# Notebook: reshaping a nanobody's loops against an archaeal cytidylate kinase family protein

## The two chains

The target is a cytidylate kinase family protein from Candidatus Aenigmatarchaeota archaeon; the sequence shown may be one domain of it. Enzymes of this family typically move phosphate from ATP to CMP.

Target sequence: MAVIVVSGMPGAGSSTVASLLAKRLNLRHFSAGDFFKKKAVESGVKEGETRRATEFLLTERGSRKDFHVDIDDLQRELAKAGNIVIDGKLSIRLLSGLYDVSVWLKAPDDVRARRISGRDGIPEKEALKAVKERDRIERQSFLRIYGFDTFSQENEAGIVVDTSDMTPEEIVNLIVKKMKESNKKGW

The binder is a nanobody, a single antibody domain that reaches its target mainly through three loops, CDR1 to CDR3.

Starting nanobody sequence: QVQLQESGGGLVQPGGSLRLSCAASGSISSLLAMGWYRQAPGKQREQVATIFVVGITMYADSVKGRFTISRDNAKNTVYLQMNSLKPEDTAVYYCNARSFRRGGGRSESWGQGTQVTVSS

The predicted pose of the binder on its target:
């Protein structure tokens, strides 16, 4: 039974990479971030993928500890069931002891800003402000809720990937290569 | 509190098929997963199949490819389609429901069980 966890900086491509990795390895995929955004829509937060998740996190509902406990419980039960790739902003720390492979995706602020600028059709300068503000809001909110800095999970990951100038497919190829080099599960 | 009602058990010849049903009622808004366990005489209860609220399924190795779990959300009912049945599948089959754990320890509900007998 294989359990792979992907976390990373906002805008580093964690959900896309996790989805492709799961397909490559014929594993199931669960995204805690997608589940969180789905719950935000059910609570009436407007569309806008990045903006929706950040806005919901600041609401009274989205900041409640019991709500986050439900998402955490689901992730843990899925990890125990196995044969899955799980992505989530907190998953490396929260699922410690439950996975075989952990991946942290990172990129410099300017790289992430260019990706958002191209995706959303906004100037790079505005995208840079948005990236920095999103980092601040999410790190501060999760520090308040969980008591740790989400970016500190880089130090806990078995695989760290700087995604600068890489396609999602190239990132997945690198992850698989590194998994085979460690050879824990006969990858 | 979640209440579970199983149906669909019975006697079938080897190679035959049965479909089990489990309807959930009560406090169902907090369900995380539903599934089937079985217990043969003199053995411990074992997991057979689980379906999570997000649609992910799990199967015991002994039933993979023969059994299929599915869920009808409108009816809050899960089904276990059992094909290519073998004598070793003979057991009491129990529906199980698991709920999100919110500060308690209580997260499981069980049905009363339904007998499946595979006999030549």
């Amino acid at each position: 039974m294989a359990v792979i966890v992907v976390s990373g900086m906002p805008g580093a491509g964690s959900s896309t990479v996790a989805s492709l990795l799961a397909k490559r390895l014929n594993l199931r995929h669960f995204s805690a971030g997608d589940f969180f955004k789905k719950k935000a829509v059910e609570s009436g937060v407007k569309e806008g993928e990045t903006r929706r998740a950040t806005e919901f996190l600041l609401t009274e509902r989205g900041s409640r500890k019991d709500f986050h406990v439900d998402i955490d419980d689901l992730q843990r039960e899925l990890a125990k069931a196995g044969n899955i790739v799980i992505d989530g902003k907190l998953s490396i720390r929260l699922l410690s002891g439950l996975y075989d492979v952990s991946v942290w995706l990172k990129a410099p602020d300017d790289v992430r800003a260019r990706r958002i600028s191209g995706r959303d059709g906004i100037p790079e300068k505005e995208a840079l402000k948005a990236v920095k503000e999103r980092d601040r809001i999410e790190r501060q909110s999760f520090l308040r809720i969980y008591g740790f800095d989400t970016f500190s999970q880089e130090n806990e990951a078995g695989i760290v990937v700087d995604t600068s100038d890489m396609t999602p497919e190239e990132i997945v190829n690198l992850i698989v290569k590194k998994m085979k080099e460690s050879n824990k599960k006969g990858w | 509190q979640v209440q579970l009602q199983e149906s669909g058990g019975g006697l079938v010849q080897p190679g035959g098929s049965l479909r089990l049903s489990c309807a959930a009622s009560g406090s169902i808004s907090s369900l995380l997963a539903m599934g089937w366990y079985r217990q043969a005489p003199g053995k411990q209860r074992e997991q057979v199949a689980t379906i999570f609220v997000v649609g992910i399924t799990m199967y015991a190795d002994s039933v993979k490819g023969r059994f299929t779990i599915s869920r009808d959300n409108a009816k809050n009912t899960v089904y276990l389609q059992m094909n290519s049945l073998k004598p070793e599948d003979t057991a009491v089959y129990y529906c199980n429901a698991r709920s999100f754990r919110r500060g308690g320890g209580r997260s499981e509900s069980w049905g009363q069980g339904t007998q499946v007998t595979v006999s030549s």

Both chains are numbered sequentially from their first residue, so nanobody positions do not follow an antibody numbering scheme.

## The site and the starting interface

The structures here are models, and the outcomes come from computed interface predictions, not from binding measurements.

The target site has two characters. Its helices carry the acids D66, D70, D73 and E77, interspersed with the greasy residues V69, L74, L78 and A81. Nearby strands add R28, H29, F30 and I84, while F35 offers another aromatic surface.

The nanobody meets the greasy part with L32 in CDR1, against D73, L74 and E77, and with CDR2. There, F52 lies on E77, L78 and A81, V54 on F30 and F35, I56 on L78, and M58 on A81. The backbone of T57 hydrogen-bonds to R28. CDR3 faces the acids: R98 forms a salt bridge with E77, R102 forms one with D70, F100 rests on D70, and R101 contacts D73 through its packing and a backbone hydrogen bond. This design is the first baseline.

## L32F

This substitution puts a larger, aromatic side chain in CDR1, where L32 nestles against target residues D73, L74 and E77. Predicted affinity falls sharply, and the baseline stays. The model gives no dependable placement for F32, so its new contacts cannot be read. One possible reason is size: the ring may be too bulky for the space leucine fills.

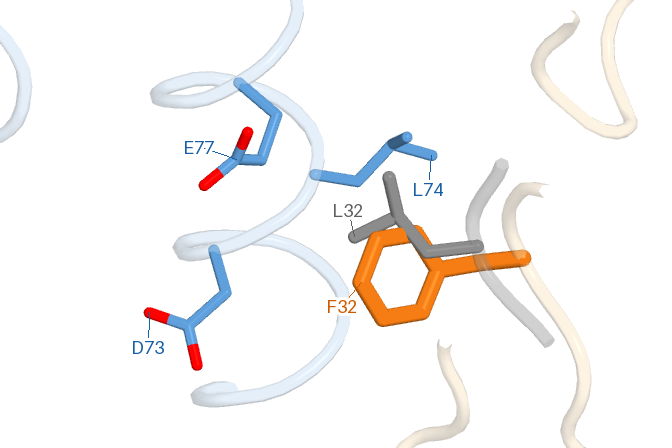
Close-up of L32F, with the old side chain in gray, the new one in orange and target residues D73, L74 and E77 in blue. Only one of the repeated predictions is pictured each time, with dashes for its possible hydrogen bonds; the discussion ignores those that don't recur across predictions.

## L32F + F52Y + T57M + F100G

Four substitutions arrive together. L32 and F52 cover the greasy helix surface around L74, L78 and A81, T57 offers its backbone to R28, and F100 rests on D70. The combination is predicted to be deleterious, so the baseline is kept. None of the four new residues has a trustworthy pose. Removing the F100 side chain and adding a polar hydroxyl at F52 could both weaken packing, but the variant cannot divide the blame.

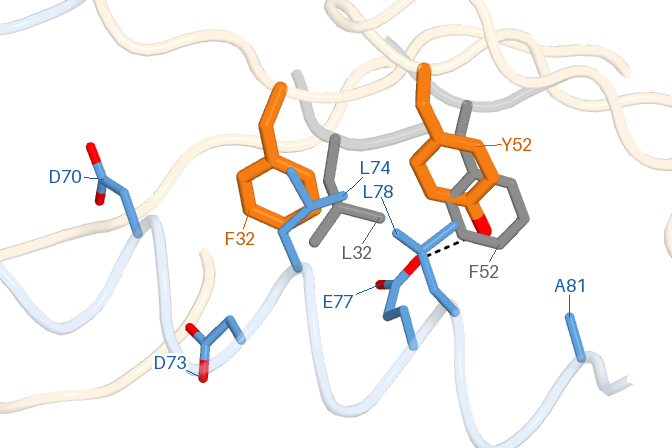
Close-up of L32F and F52Y, with target residues D70, D73, L74, E77, L78 and A81.

## F100P

Here a flat aromatic residue in CDR3 gives way to a compact, rigid one. F100 packs against D70 of the target. The substitution is predicted to be beneficial, and P100 enters the baseline. It still packs on D70, while V53 in CDR2 gains contact with L74 and L32 loses its contact with E77. Proline's rigidity may help hold the loop in a suitable shape, though the contacts alone do not prove it.

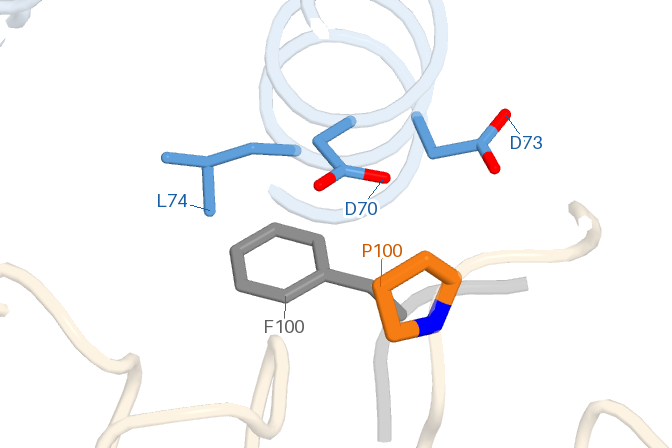
Close-up of F100P, with target residues D70, D73 and L74.

## M58N

M58 sits at the end of CDR2 and touches A81. Asparagine is shorter and polar, so the question is whether this spot needs grease. Predicted affinity rises, and N58 is carried forward. The new side chain keeps its contact with A81 and also packs on R28. A polar amide is a plausible neighbor for a charged arginine, which may be why methionine is not missed.

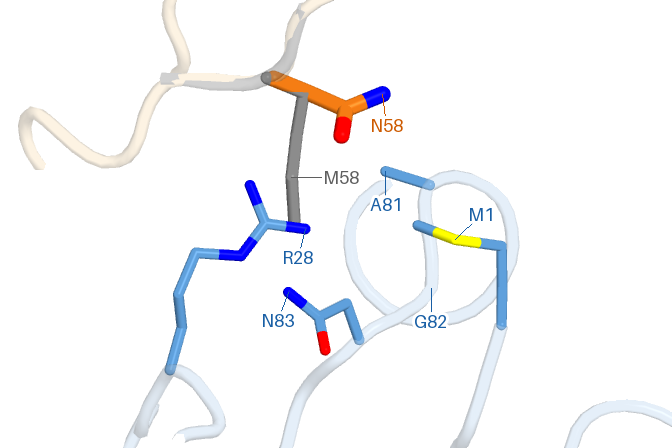
Close-up of M58N, with target residues M1, R28, A81, G82 and N83.

## A33R

A33, beside L32 in CDR1, makes no steady contact with the target. Arginine brings length and positive charge close to an acidic surface. The variant is nevertheless expected to hurt binding badly, and A33 remains in the baseline. R33 does form a salt bridge with E77, but N58 loses its packing on A81. The bulk of arginine may disturb the neighboring fit; the contacts do not fully explain so large a drop.

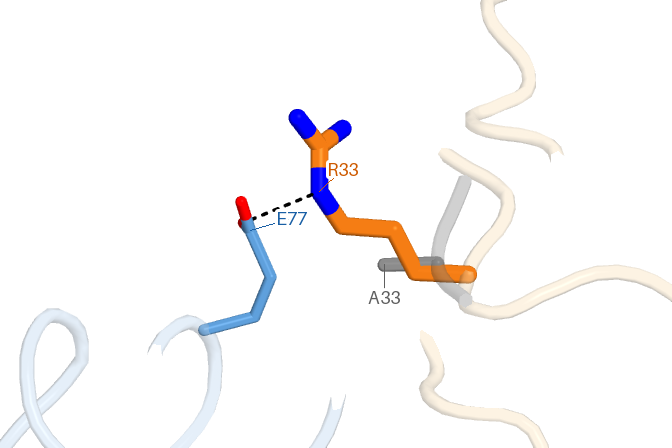
Close-up of A33R, with target residue E77.

## V54L

V54 in CDR2 packs between the target's F30 and F35. Leucine is equally greasy but one carbon larger. With this change, predicted affinity drops steeply, leaving the baseline as it was. L54 has no reliable pose, so no replacement contacts can be described. Since hydrophobic character is preserved, the extra size is the likelier problem.

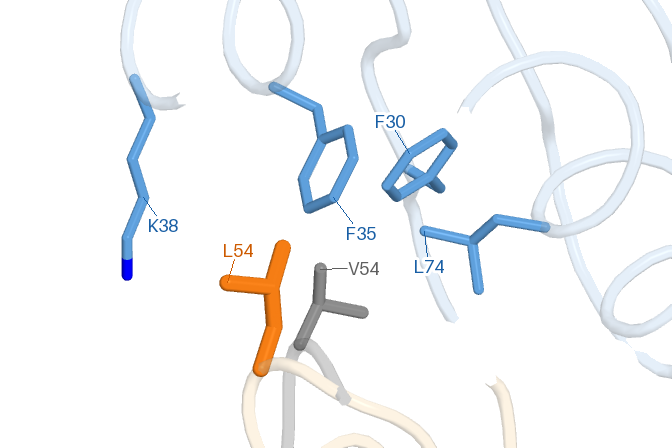
Close-up of V54L, with target residues F30, F35, K38 and L74.

## F52R + I56L + R98P + R102G

This variant alters both halves of the interface. F52 covers E77, L78 and A81, and I56 now packs on R28 and L78. In CDR3, R98 pairs with E77 and R102 with D70. The set is predicted to be strongly deleterious, and none of it is kept. The model cannot place the new side chains with confidence. Two positive charges facing acids are lost and a charge replaces an aromatic ring, so a poorer match is plausible, but the individual effects cannot be separated.

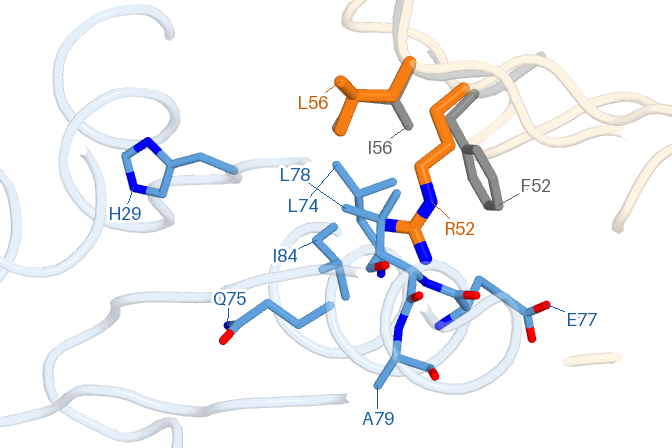
Close-up of F52R and I56L, with the variant laid onto the earlier design's pose and target residues H29, L74, Q75, E77, L78, A79 and I84.

## L32T

Position 32 is tested again, this time with a smaller, partly polar residue. In the baseline, L32 packs on D73 and L74. Threonine is expected to hurt severely, so leucine stays. Its pose is not settled either. Threonine offers less greasy surface than leucine, while the earlier phenylalanine offers more bulk; together, the two results suggest that this pocket is particular about both size and polarity.

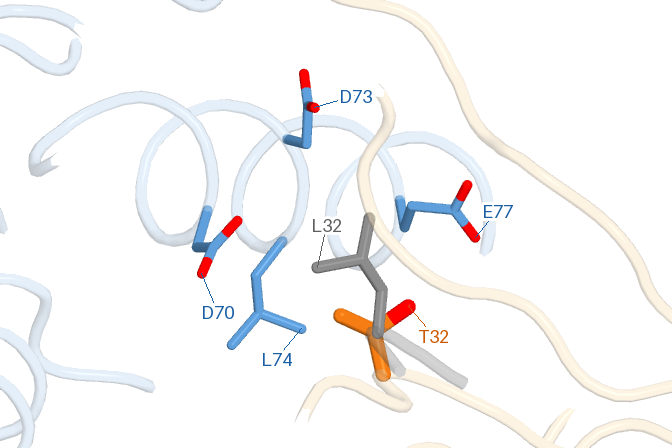
Close-up of L32T, with target residues D70, D73, L74 and E77.

## M34V + R98K

M34 in CDR1 has no steady target contact, whereas R98 in CDR3 forms a salt bridge with E77. Valine trims the first side chain; lysine keeps the positive charge of the second. Together they are predicted to be beneficial, and both join the baseline. K98 packs on E77 without a clear salt bridge, N58 gains a hydrogen bond to R28, and R101 no longer sits close to the like-charged R76. Easing that repulsion may contribute, but the pair cannot be untangled.

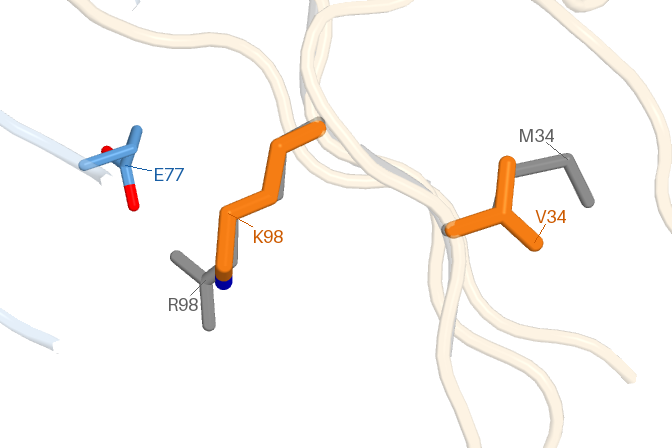
Close-up of M34V and R98K, with target residue E77.

## F52Y

This substitution adds a single hydroxyl to the aromatic ring that lies across E77, L78 and A81. Small as it looks, it sends predicted affinity down sharply, and F52 is retained. Y52 touches the same three residues, and R101 gains a salt bridge with D73 while again approaching R76. The listed contacts do not account for the size of the loss. A polar group placed against a greasy surface is one possible cost.

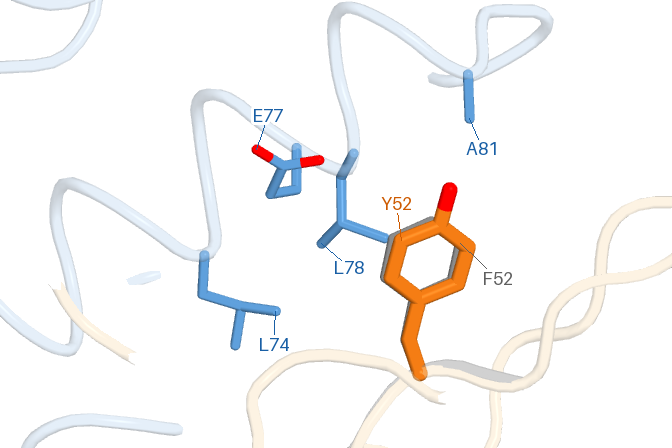
Close-up of F52Y, with target residues L74, E77, L78 and A81.

## R102Y

R102 packs on D66 and forms a salt bridge with D70. Tyrosine keeps some polarity but gives up the charge. The variant is predicted to be deleterious, and the baseline does not change. Y102 turns to R61, R64 and F67, with its backbone hydrogen-bonded to D70. R101 gains a salt bridge with D73 but loses its backbone hydrogen bond there, and N58 loses its contacts with R28. The new contacts may not repay this wider rearrangement.

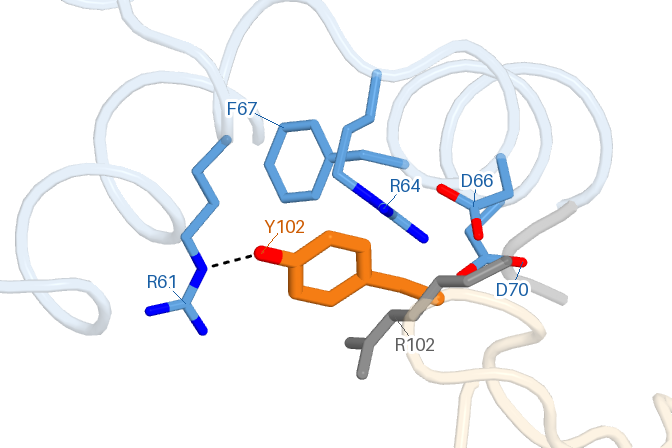
Close-up of R102Y, with the old binder laid onto the new pose and target residues R61, R64, D66, F67 and D70.

## P100V

P100 packs on D70. Valine is similar in size but more flexible in its backbone and branched in its side chain. Predicted affinity falls heavily, and P100 stays in place. V100 actually reaches more of the helix, touching V69, D70 and D73. Meanwhile, N58 loses R28 and R101 loses its backbone hydrogen bond to D73. A shifted loop may cost more than the local packing returns.

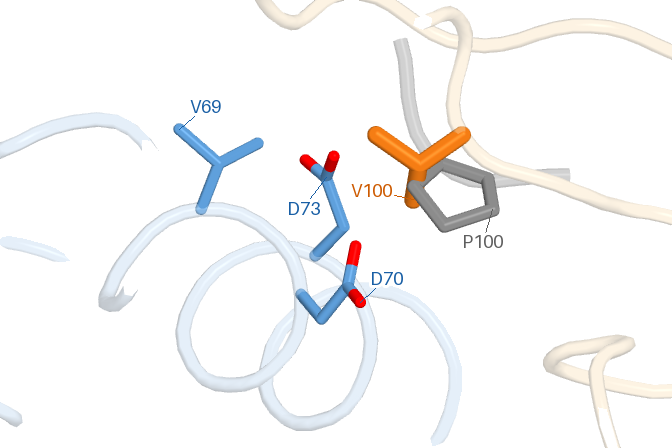
Close-up of P100V, with target residues V69, D70 and D73.

## P100F + R102S + G104R + S107R

Four CDR3 positions change at once. P100 packs on D70, R102 contacts D66 and pairs with D70, and neither G104 nor S107 has a steady target contact. The combination is predicted to be beneficial, and all four substitutions are carried forward. F100 returns to D70, S102 packs on D66 and hydrogen-bonds to D70, and R107 forms salt bridges with D73 and E77. K98 also pairs with E77, and L32 touches it again, though N58 loses R28. R104 remains without steady contact. The added charge pairing at R107 is a plausible source of the gain, but no variant isolates it.

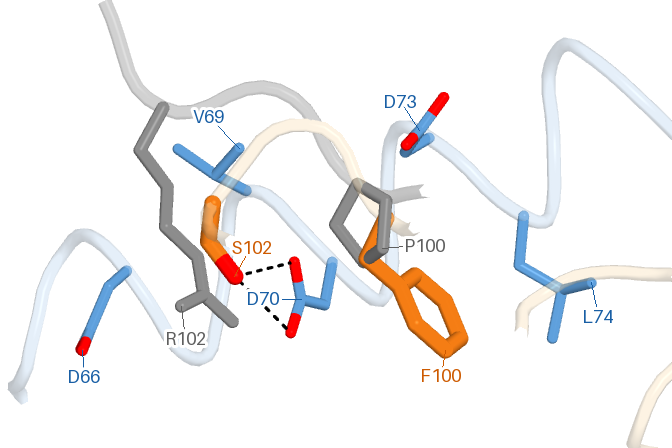
Close-up of P100F and R102S, with target residues D66, V69, D70, D73 and L74.

## T57I

T57 contributes a backbone hydrogen bond to R28, a contact that need not depend on its side chain. Isoleucine makes the position larger and wholly greasy. The substitution is predicted to be deleterious, so T57 stays. The backbone bond survives, but K98 loses its salt bridge with E77, and R101 shifts its backbone bond from D73 to D70 and stops packing on D73. The greasier side chain may unsettle the surrounding arrangement, though how it does so is unclear.

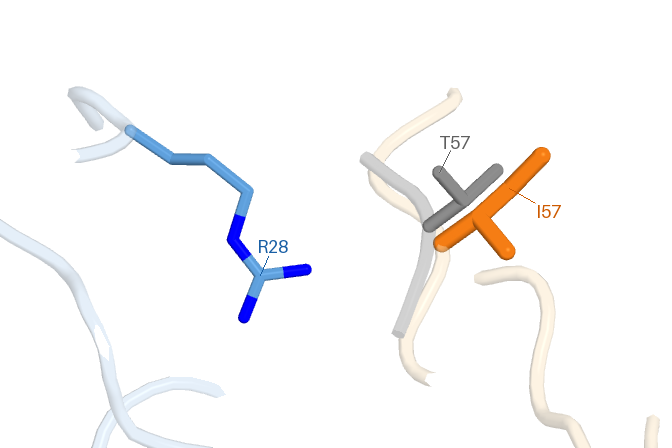
Close-up of T57I, with target residue R28.

## I56K

I56 packs on R28 and L78. Lysine replaces its greasy, branched side chain with a long, charged one. The change is expected to hurt substantially, and isoleucine is retained. K56 has no dependable pose. Placing a positive charge near R28 and beside greasy L78 is a reasonable explanation for the loss.

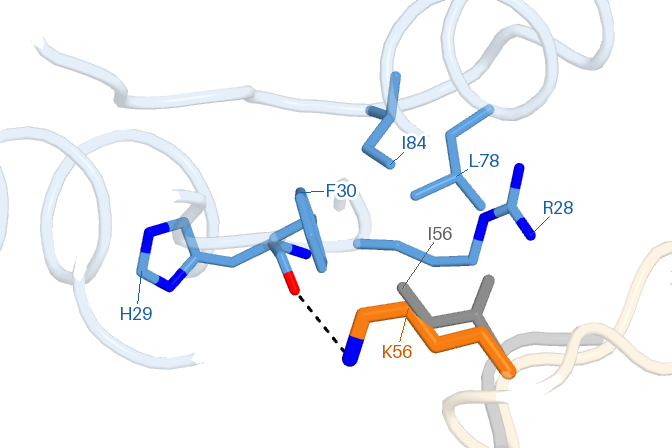
Close-up of I56K, with target residues R28, H29, F30, L78 and I84.

## The final design

The overall best is the baseline set by P100F + R102S + G104R + S107R. Relative to the start, it carries M34V, M58N, R98K, R102S, G104R and S107R; position 100 is phenylalanine again. Its predicted affinity is far better than the starting design's, and its modelled interface is confident.

Final nanobody sequence: QVQLQESGGGLVQPGGSLRLSCAASGSISSLLAVGWYRQAPGKQREQVATIFVVGITNYADSVKGRFTISRDNAKNTVYLQMNSLKPEDTAVYYCNAKSFRSGRGRRESWGQGTQVTVSS

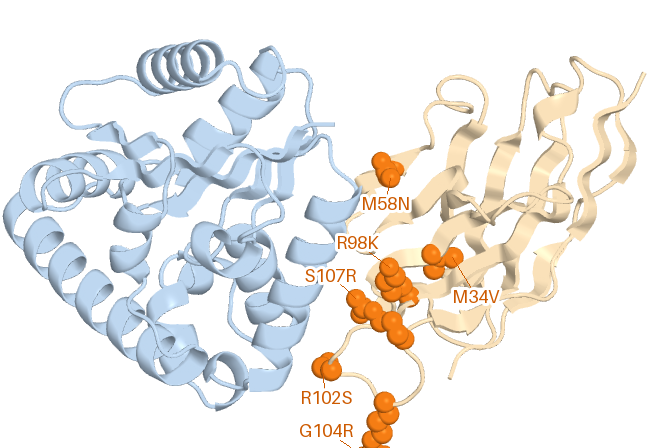
The whole final complex, with the target in pale blue, the binder in pale orange and the side chains that differ from the start as orange spheres.

## What this target wants from a binder

The predictions favor a greasy center with positive charge around it. L32, F52, V54 and I56 carry that center, and no replacement tried at any of them is favored. Position 32 suits leucine better than a larger ring or a smaller polar residue. Position 52 favors an aromatic ring without a hydroxyl, and position 54 favors valine over the larger leucine. At 56, lysine is a poor choice; leucine was tried only in company, so its own effect is unknown.

At the rim, needs differ. Position 58 accepts a polar asparagine near R28 and A81, while T57 is better left alone even though its key contact comes from the backbone. A positive residue at 98 suits E77, and arginine at 107 can reach both D73 and E77, though its separate value is untested. Position 102 does not strictly need a charge: serine is accepted alongside other changes, whereas tyrosine alone is not.

Position 100 depends on context. Phenylalanine and proline each appear in favored designs, but valine does not. The variants also advise against judging a substitution by its new contacts alone: R33 gains a salt bridge and V100 gains packing, yet both are predicted to lose heavily. What the predictions favor is filling the greasy patch snugly, placing positive charge where it meets the acids, and leaving the loops that hold these contacts undisturbed.